Designing an antibody Fv against a DUF861 domain-containing protein

The site on this DUF861 domain-containing protein from Alphaproteobacteria posed a mixed chemical problem. Its strands displayed aromatic and aliphatic side chains, which favor burial, close beside carboxylates, which are costly to remove from water. A binder had to accommodate both.

Target sequence: MTETRLDYERDGTTYVGEWAADVGAWRVHYDEWEFCHVLEGVCELTPDGGAPQRYTAGDSFVIEPGFSGVWRVVEPMRKRFVVRIG

Starting Fv: VH: QVQLVQSGGEVKKPGASVKVSCKASGYLSRSVSISWVRQAPGQGLEWMGWIYVRNDETNYEQKFQGRVTMTTDTSTGTAYMELRSLTSDDTAVYYCARAVNIDSPHLLGFGMDVWGQGTTVTVSS VL: DIQLTQSPDSLAVSLGERATINCKSSQSLLSEGQRINLLAWYQQKPGQPPKLLIYWANFRRSGVPDRFSGSGSGTDFTLTISSLQAEDVAVYYCQQILSDRYTFGGGTKVDIK

Structure prediction before any mutation:
Amino acid sequence: MTETRLDYERDGTTYVGEWAADVGAWRVHYDEWEFCHVLEGVCELTPDGGAPQRYTAGDSFVIEPGFSGVWRVVEPMRKRFVVRIG
Amino acid sequence: QVQLVQSGGEVKKPGASVKVSCKASGYLSRSVSISWVRQAPGQGLEWMGWIYVRNDETNYEQKFQGRVTMTTDTSTGTAYMELRSLTSDDTAVYYCARAVNIDSPHLLGFGMDVWGQGTTVTVSS
Amino acid sequence: DIQLTQSPDSLAVSLGERATINCKSSQSLLSEGQRINLLAWYQQKPGQPPKLLIYWANFRRSGVPDRFSGSGSGTDFTLTISSLQAEDVAVYYCQQILSDRYTFGGGTKVDIK
């Protein structure tokens, strides 16, 4: 289960909000740019052909357009995000 | 800002085909779909289908399946909709509209936030 | 397919008064995995393409006046114009975006009484 709360949108290109999720994993392919700041929990992002990258509460990271791999929630988590499509 | 500019109006005879273009005049992210929506005179909005820019995946409304083809040309930022075997019931304004689709983990569509100006297609004997 | 039924078909409201438009879905639009109602509202003025006002049932798009609000959950949704202005004369449509096969409501024409 996931939950998204959108707090801000501008011109259909910039979206700001919070996302929460229970333990799980998803294959993803990003055409968008995303900034993440982890509020709670633990996630791992594993690029195709690469090693898992682990993030915990207080960490910030950017997902660049073209990322392809696995989004894994290791411990139930919440994050702030900024997504840009364009 | 993204703007969608459509090709000009057309008059067609029954049995003909029409191909409408929809050109983005700004950056068109691959995280969008382009929907085609038509509106007959005095009628409501009718969704015809969408094409996802990332992979050209299409989904057509049942009544248009077999008569419609939606394509994109990413090098020009242009989407196309071709409707074949036209009848007078196809007389309408045809709109393209983009919808943002953010995949997992956030999901999903935010509605059709940018619309083209519309292309009038008149089918008459 | 998900059917959307709007009511009323048309509505006449005095300037400055409240306009209320209803949209009923044949099945729940609440995304179980996301807990978001995947319902959008559009305004269409004569001779113009539709304009997105609200998505996720109640999120007002940037640039949309505060007098527009959306509410509801599951199968029953409402668009409210709290104080009708002359420029709000239009046809309003709901749309579901839960299914891969999008559908629109039949529209509600709003006029000044």
């Amino acid at each position: 289960m996931t939950e998204t709360r959108l707090d801000y949108e501008r011109d259909g290109t910039t979206y700001v909000g919070e996302w929460a999720a229970d333990v799980g994993a998803w294959r993803v392919h990003y055409d968008e740019w995303e900034f993440c700041h982890v509020l709670e929990g633990v996630c791992e992002l594993t690029p195709d052909g690469g090693a898992p990258q682990r993030y915990t509460a207080g960490d910030s990271f950017v997902i660049e357009p073209g990322f392809s791999g696995v989004w894994r929630v290791v411990e139930p988590m919440r994050k702030r995000f900024v997504v840009r499509i364009g | 800002q993204v703007q969608l500019v459509q090709s000009g109006g057309e008059v067609k005879k029954p049995g003909a085909s029409v191909k409408v273009s929809c050109k983005a005049s700004g950056y068109l992210s691959r995280s969008v779909s382009i929907s085609w929506v038509r509106q007959a005179p005095g009628q409501g909005l009718e969704w015809m289908g969408w094409i996802y820019v990332r992979n050209d995946e299409t989904n057509y409304e049942q009544k248009f399946q077999g008569r419609v083809t939606m394509t994109t040309d990413t090098s020009t930022g242009t989407a196309y909709m071709e409707l074949r075997s036209l009848t007078s019931d196809d007389t309408a304004v045809y709109y393209c509209a983009r919808a943002v689709n953010i995949d997992s983990p956030h999901l999903l569509g935010f509605g059709m936030d940018v619309w083209g100006q519309g292309t009038t297609v008149t089918v008459s004997s | 397919d998900i059917q959307l039924t709007q009511s009323p078909d048309s509505l006449a409201v005095s300037l400055g008064e409240r306009a209320t438009i209803n949209c009923k879905s044949s099945q729940s639009l609440l995304s179980e995995g996301q807990r978001i109602n995947l319902l959008a509202w559009y305004q269409q003025k004569p001779g113009q393409p539709p304009k997105l006002l609200i998505y996720w049932a109640n999120f007002r798009r940037s640039g949309v006046p505060d007098r527009f609000s959306g509410s509801g959950s599951g199968t029953d949704f409402t668009l409210t114009i709290s104080s009708l202005q002359a420029e709000d004369v239009a046809v309003y449509y709901c749309q579901q975006i839960l299914s891969d096969r999008y559908t629109f409501g039949g529209g509600t024409k709003v006029d000044i009484k």

All structures and binding outcomes described here were computed, and none was measured in an assay. Numbering is sequential along each chain and follows no antibody scheme.

In the starting model, the heavy-chain CDR-H3 loop lay against target Y15, W19, W26, W71 and F81, while the other heavy-chain loops reached target D31 and E32. The light chain followed the target from T2 to D11. Each candidate was made from the best design so far, the incumbent, and compared with it.

1. With light-chain Y55F, the binder was expected to bind more tightly. The tyrosine at this framework position had rested against target L6, and phenylalanine kept that contact while also meeting target E9. Removing the hydroxyl may have let the ring settle closer without burying a polar group. The candidate became the incumbent.

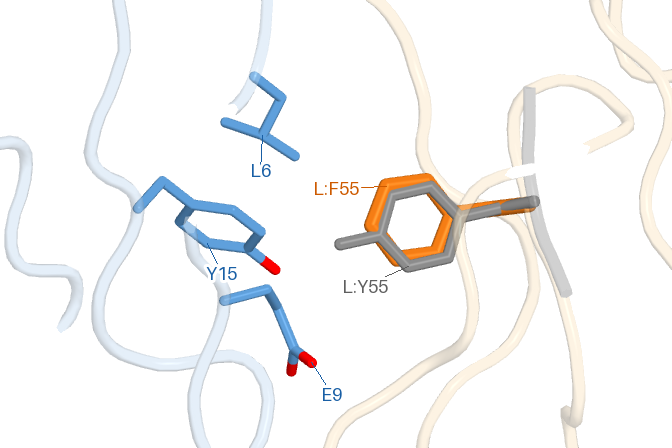
Light-chain Y55F is shown with the old side chain in gray, the new one in orange, and target L6, E9 and Y15 in blue. Here and below, any dashes link polar atoms that lie close in one sampled model; the text goes by what most predictions agree on, which may be fewer bonds.

2. Against the target, heavy-chain P105V made for a better predicted binder. The CDR-H3 proline had touched target W19, W26 and W71, of which valine retained W19 and W71. Elsewhere, heavy-chain S31 traded its hydrogen bond to target E32 for contact with I85, and heavy-chain R98 gained a hydrogen bond to the target D11 backbone. Valine perhaps freed the loop from proline's constraint while still suiting the tryptophans. The mutation was kept.

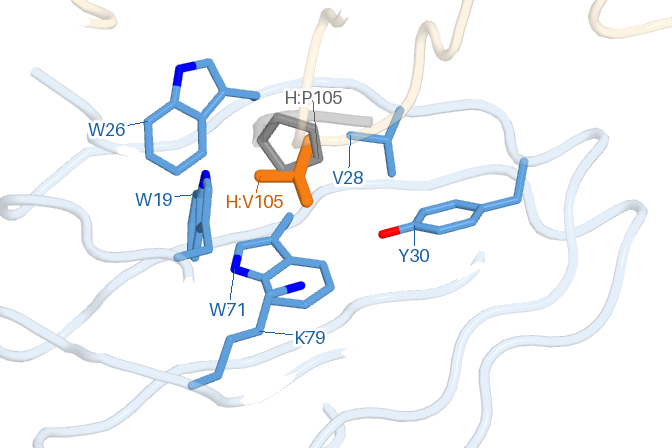
Heavy-chain P105V is shown among target W19, W26, V28 and W71.

3. If heavy-chain R30Q was made, the prediction ran, the binder would bind the target worse. Glutamine at this CDR-H1 position still lay against target D31 but could not replace the salt bridge that arginine had made with it. The positive charge therefore seemed to matter beyond simple contact, and R30 stayed.

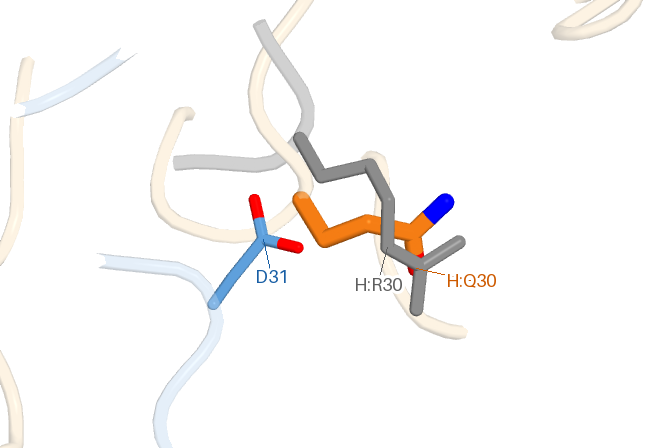
Heavy-chain R30Q is shown beside target D31.

4. Of the incumbent and the light-chain I36H candidate, the better predicted binder was the incumbent. The CDR-L1 isoleucine had only grazed target T4, whereas histidine hydrogen-bonded to its backbone. However, light-chain F59 lost contact with target D7, and heavy-chain R98 lost its bond to target D11. The new bond apparently did not repay these losses and the cost of taking a polar ring out of water.

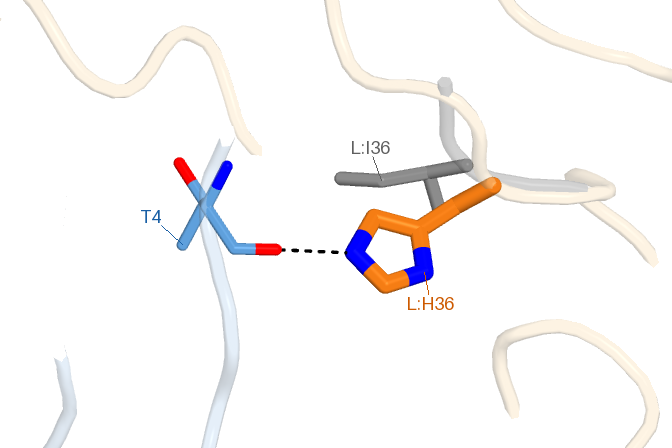
Light-chain I36H is shown beside target T4.

5. With heavy-chain D103Q, tighter binding was expected. The CDR-H3 aspartate had made only glancing contact with target H29 and E32. The glutamine hydrogen-bonded to E32 through its backbone, and neighboring heavy-chain S104 exchanged a bond to E32 for backbone pairing with target H29. Heavy-chain S31 also regained its bond to target E32. Removing a negative charge near an acidic patch plausibly let the loop sit better, and the mutation was carried forward.

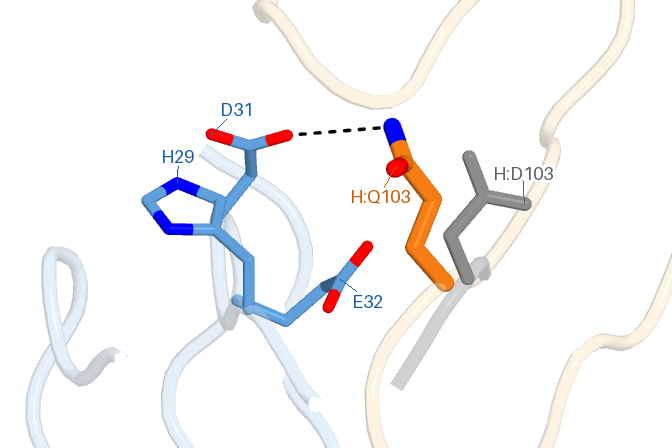
Heavy-chain D103Q is shown with target H29, D31 and E32.

6. Heavy-chain V105G made for a worse binder in the prediction. In the incumbent, valine nestled against target W19, V28 and W71, but glycine merely brushed W19 and W26. The backbone pairing of heavy-chain S104 with target H29 also disappeared. Deleting the side chain probably left nonpolar space unfilled and loosened the loop, so valine was retained.

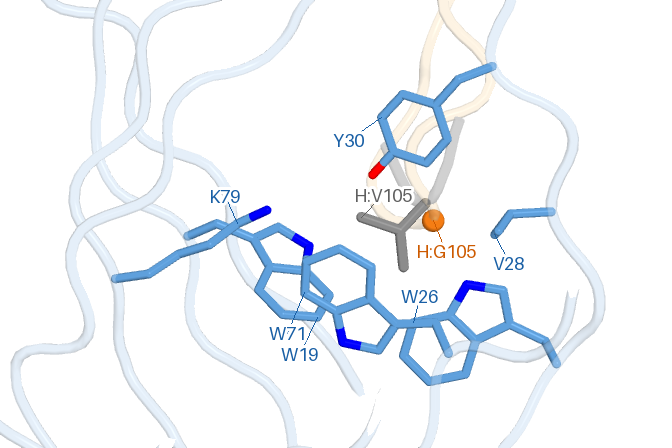
Heavy-chain V105G is shown among target W19, W26, V28 and W71.

7. When light-chain F55I was made, the binder was predicted to bind the target worse. Phenylalanine had covered target L6 and E9, whereas isoleucine scarcely reached L6, and light-chain S62 lost a hydrogen bond to E9. Taken with the earlier tyrosine, this suggested that the position favored both a nonpolar side chain and the reach of a ring. F55 stayed.

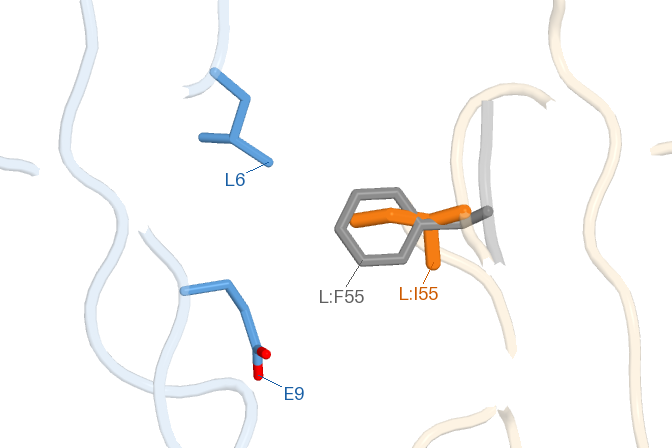
Light-chain F55I is shown with target L6 and E9.

8. Between the incumbent and the heavy-chain R54L candidate, the better predicted binder was the incumbent, by a wide margin. The CDR-H2 arginine had formed a salt bridge with target D31, while leucine leaned on target H29 instead. Heavy-chain R30 lost its own salt bridge to D31 as well. New hydrogen bonds to that aspartate from heavy-chain S29 and the R30 backbone appeared to be poor substitutes for charge pairing.

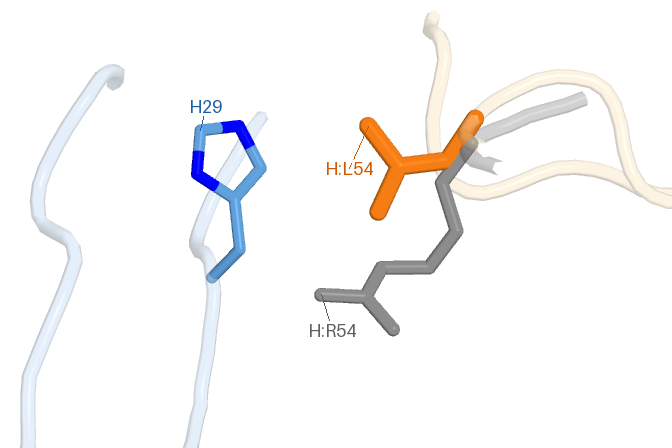
Heavy-chain R54L is shown near target H29, with the old binder laid onto the new pose.

9. With heavy-chain G109R, the binder was expected to bind about as tightly as before. Neither glycine nor arginine at this CDR-H3 position held a lasting contact with the target. Elsewhere, heavy-chain R54 gained packing against target D31, and heavy-chain S104 lost its pairing with target H29. A positive charge without a partner seemed to offer little, and the incumbent stood.

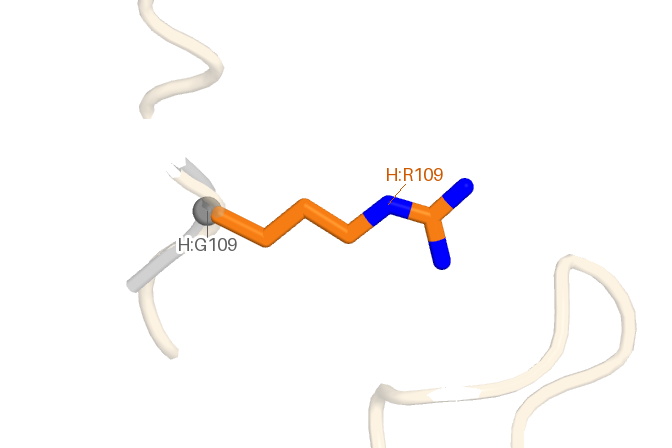
Heavy-chain G109R is shown with no target residue close enough to be drawn.

10. Against the target, light-chain G33W+R61K made for a better predicted binder. In CDR-L1, tryptophan preserved glycine's backbone hydrogen bonds to target T2 and added packing against T2 and W26. In CDR-L2, arginine had only skirted target E9 and D11, whereas lysine lay along E9 and formed a salt bridge with it. The added buried surface, the new ion pair or both could have been responsible, since neither mutation was tried alone. Both were carried forward.

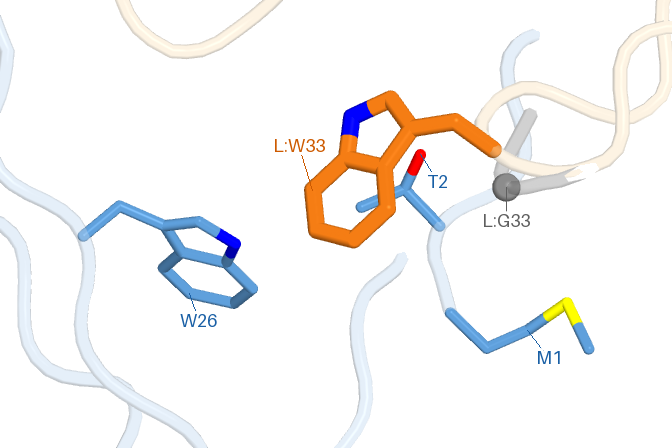
Light-chain G33W is shown with target M1, T2 and W26.

11. If heavy-chain L107Y was made, the computation indicated, the binder would bind about equally well. The CDR-H3 leucine had no persistent target contact, and tyrosine reached just far enough to graze target R27. So marginal a contact presumably buried little surface. The mutation was not adopted.

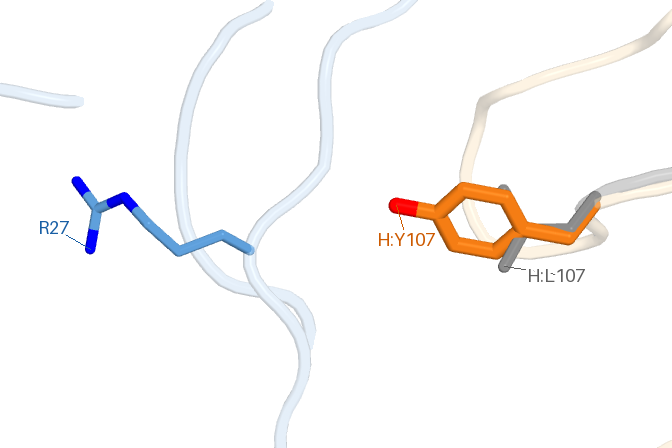
Heavy-chain L107Y is shown near target R27.

12. Of the incumbent and the heavy-chain F110W candidate, the incumbent was by far the better predicted binder. The CDR-H3 phenylalanine had rested on target Y15, and tryptophan touched both Y15 and L6. Yet heavy-chain V100 lost contact with Y15, and heavy-chain R98 and S104 lost their bonds to the target backbone at D11 and H29, respectively. The larger ring may have gained its extra contact by displacing the rest of the loop.

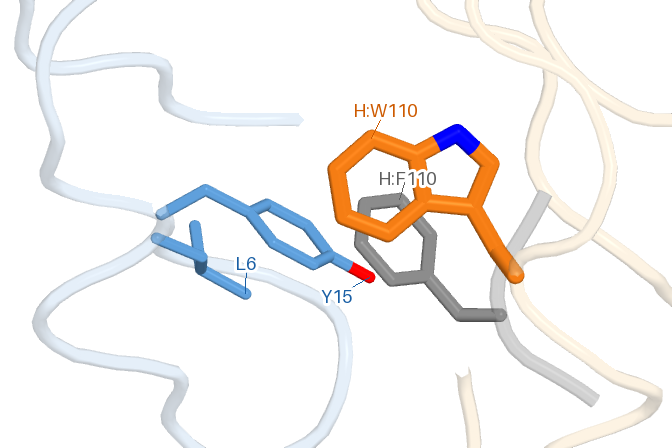
Heavy-chain F110W is shown with target L6 and Y15.

13. With heavy-chain V105E, the binder was expected to bind less tightly. In place of valine's contacts with target W19, V28 and W71, glutamate met W19, W26 and W71, hydrogen-bonded to Y30 and formed a salt bridge with K79. It also sat close to the like charge of target E34. That repulsion, together with the cost of burying a carboxylate among aromatic rings, probably outweighed the new polar bonds. Valine stayed.

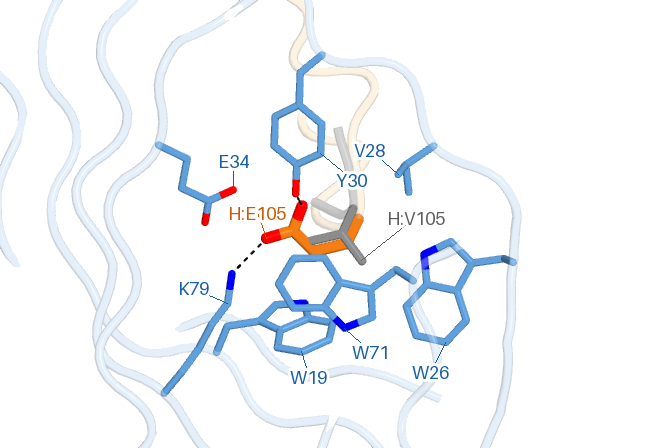
Heavy-chain V105E is shown with target W19, W26, Y30, E34, W71 and K79.

14. Heavy-chain L108F+G109R made for an essentially unchanged binder in the prediction. Leucine at this CDR-H3 position had lightly touched target T4, while phenylalanine pressed against T4 and F81. The arginine again found no steady partner. Heavy-chain R98 lost its bonds to the target backbone at D11 and G12, so gains and losses may have cancelled. Neither mutation was kept.

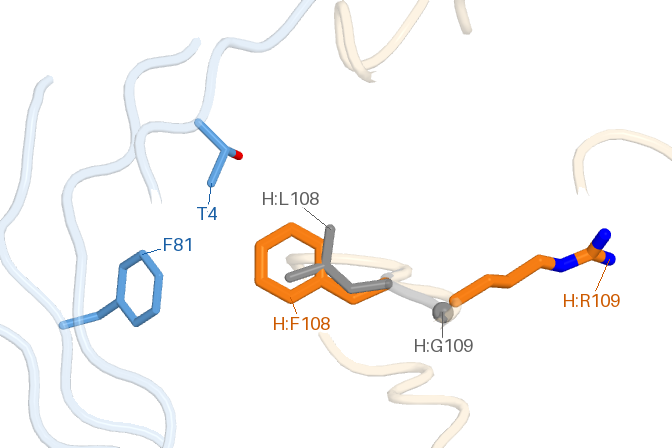
Heavy-chain L108F+G109R is shown with target T4 and F81.

15. When heavy-chain L108Y was made, the binder was predicted to bind far worse. Tyrosine lost even leucine's faint contact with target T4, and heavy-chain L107 took up contact with target T4 and F81 instead. Heavy-chain R98, Q103 and S104 lost hydrogen bonds to target D11, E32 and H29, respectively. Since phenylalanine had been tolerated alongside G109R, the hydroxyl was a plausible cause of this rearrangement. The candidate was set aside.

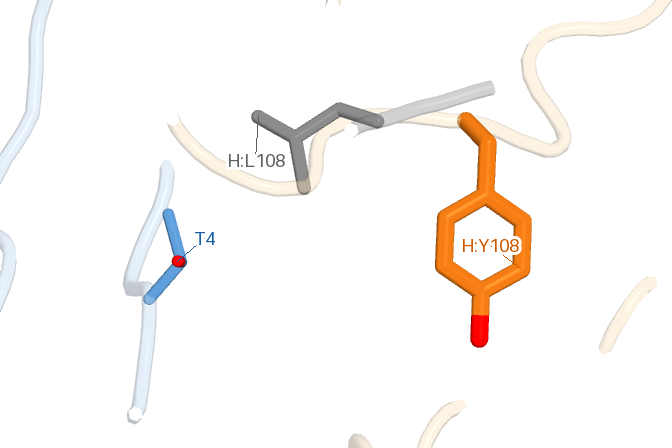
Heavy-chain L108Y is shown near target T4.

16. Between the incumbent and the heavy-chain F110H candidate, predicted binding favored the incumbent by a large margin. Histidine kept phenylalanine's contact with target Y15 and added a hydrogen bond to it, but heavy-chain S31 lost its hold on target E32 and heavy-chain R98 its bond to target G12. The local contacts did not explain so large a drop. Together with the tryptophan result, it suggested a need for both the size and the nonpolar character of phenylalanine.

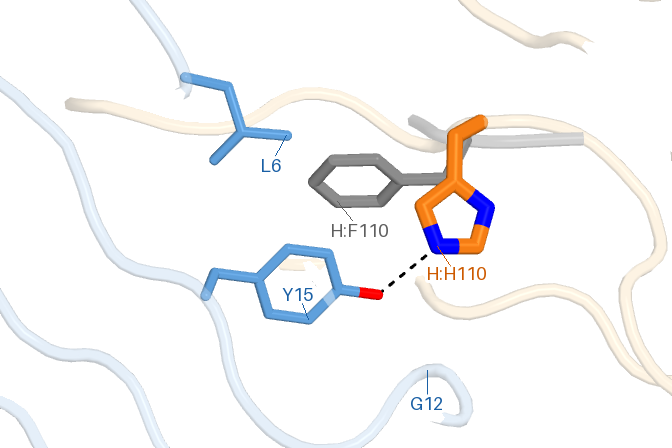
Heavy-chain F110H is shown with target L6, G12 and Y15.

17. With heavy-chain L108A, weaker binding was expected. Alanine gave up leucine's slight contact with target T4. Heavy-chain S104 switched from the target H29 backbone to E32 and E34, and heavy-chain S31 let go of E32. Leucine may thus have helped to shape the loop despite hardly meeting the target, and it was retained.

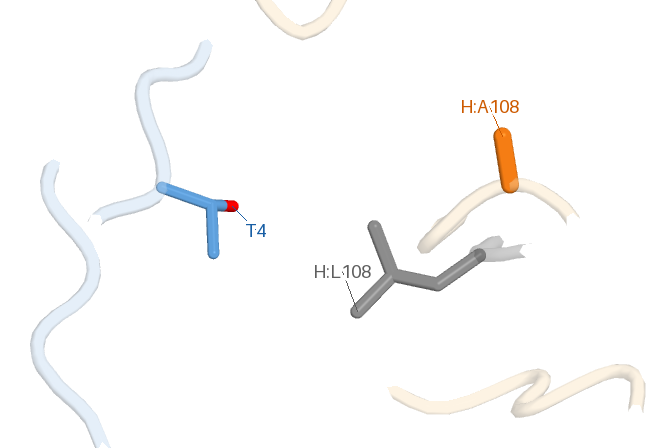
Heavy-chain L108A is shown near target T4.

The best design overall was candidate 10, which carried heavy-chain P105V+D103Q and light-chain G33W+Y55F+R61K. It was predicted to bind far better than the starting Fv, and its interface was modelled with confidence.

Final Fv: VH: QVQLVQSGGEVKKPGASVKVSCKASGYLSRSVSISWVRQAPGQGLEWMGWIYVRNDETNYEQKFQGRVTMTTDTSTGTAYMELRSLTSDDTAVYYCARAVNIQSVHLLGFGMDVWGQGTTVTVSS VL: DIQLTQSPDSLAVSLGERATINCKSSQSLLSEWQRINLLAWYQQKPGQPPKLLIFWANFRKSGVPDRFSGSGSGTDFTLTISSLQAEDVAVYYCQQILSDRYTFGGGTKVDIK

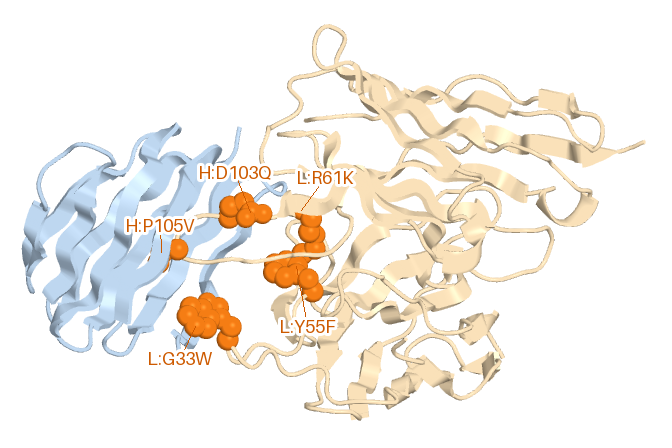
The whole final complex is shown with the target in pale blue, the binder in pale orange and the side chains that differ from the start as orange spheres.

On the heavy chain, the predictions favored arginines at 30 and especially 54, facing target D31, and neutral glutamine over aspartate at 103, near target E32. The target's aromatic surfaces favored nonpolar partners of fitting size: valine at heavy-chain 105 against W19 and W71, and phenylalanine at heavy-chain 110 against Y15. Heavy-chain S31, R98, V100, I102, S104 and H106 also carried the modelled interface, although no alternatives to them were tried.

On the light chain, the predictions favored phenylalanine at 55 against target L6 and E9, and isoleucine over histidine at 36. Tryptophan at 33 and lysine at 61 were favored as a pair, reaching target W26 and E9, respectively. The unvaried light-chain W56, F59 and S62 held the target between T4 and D11.

The predictions disfavored removing the positive charges beside target D31, leaving heavy-chain 105 empty or acidic, and replacing the ring at light-chain 55 with isoleucine. They also disfavored a larger or more polar ring at heavy-chain 110, and tyrosine or alanine in place of heavy-chain L108. Overall, they favored paired charges and well-fitted nonpolar side chains over extra hydrogen bonds gained at the expense of the surrounding interface.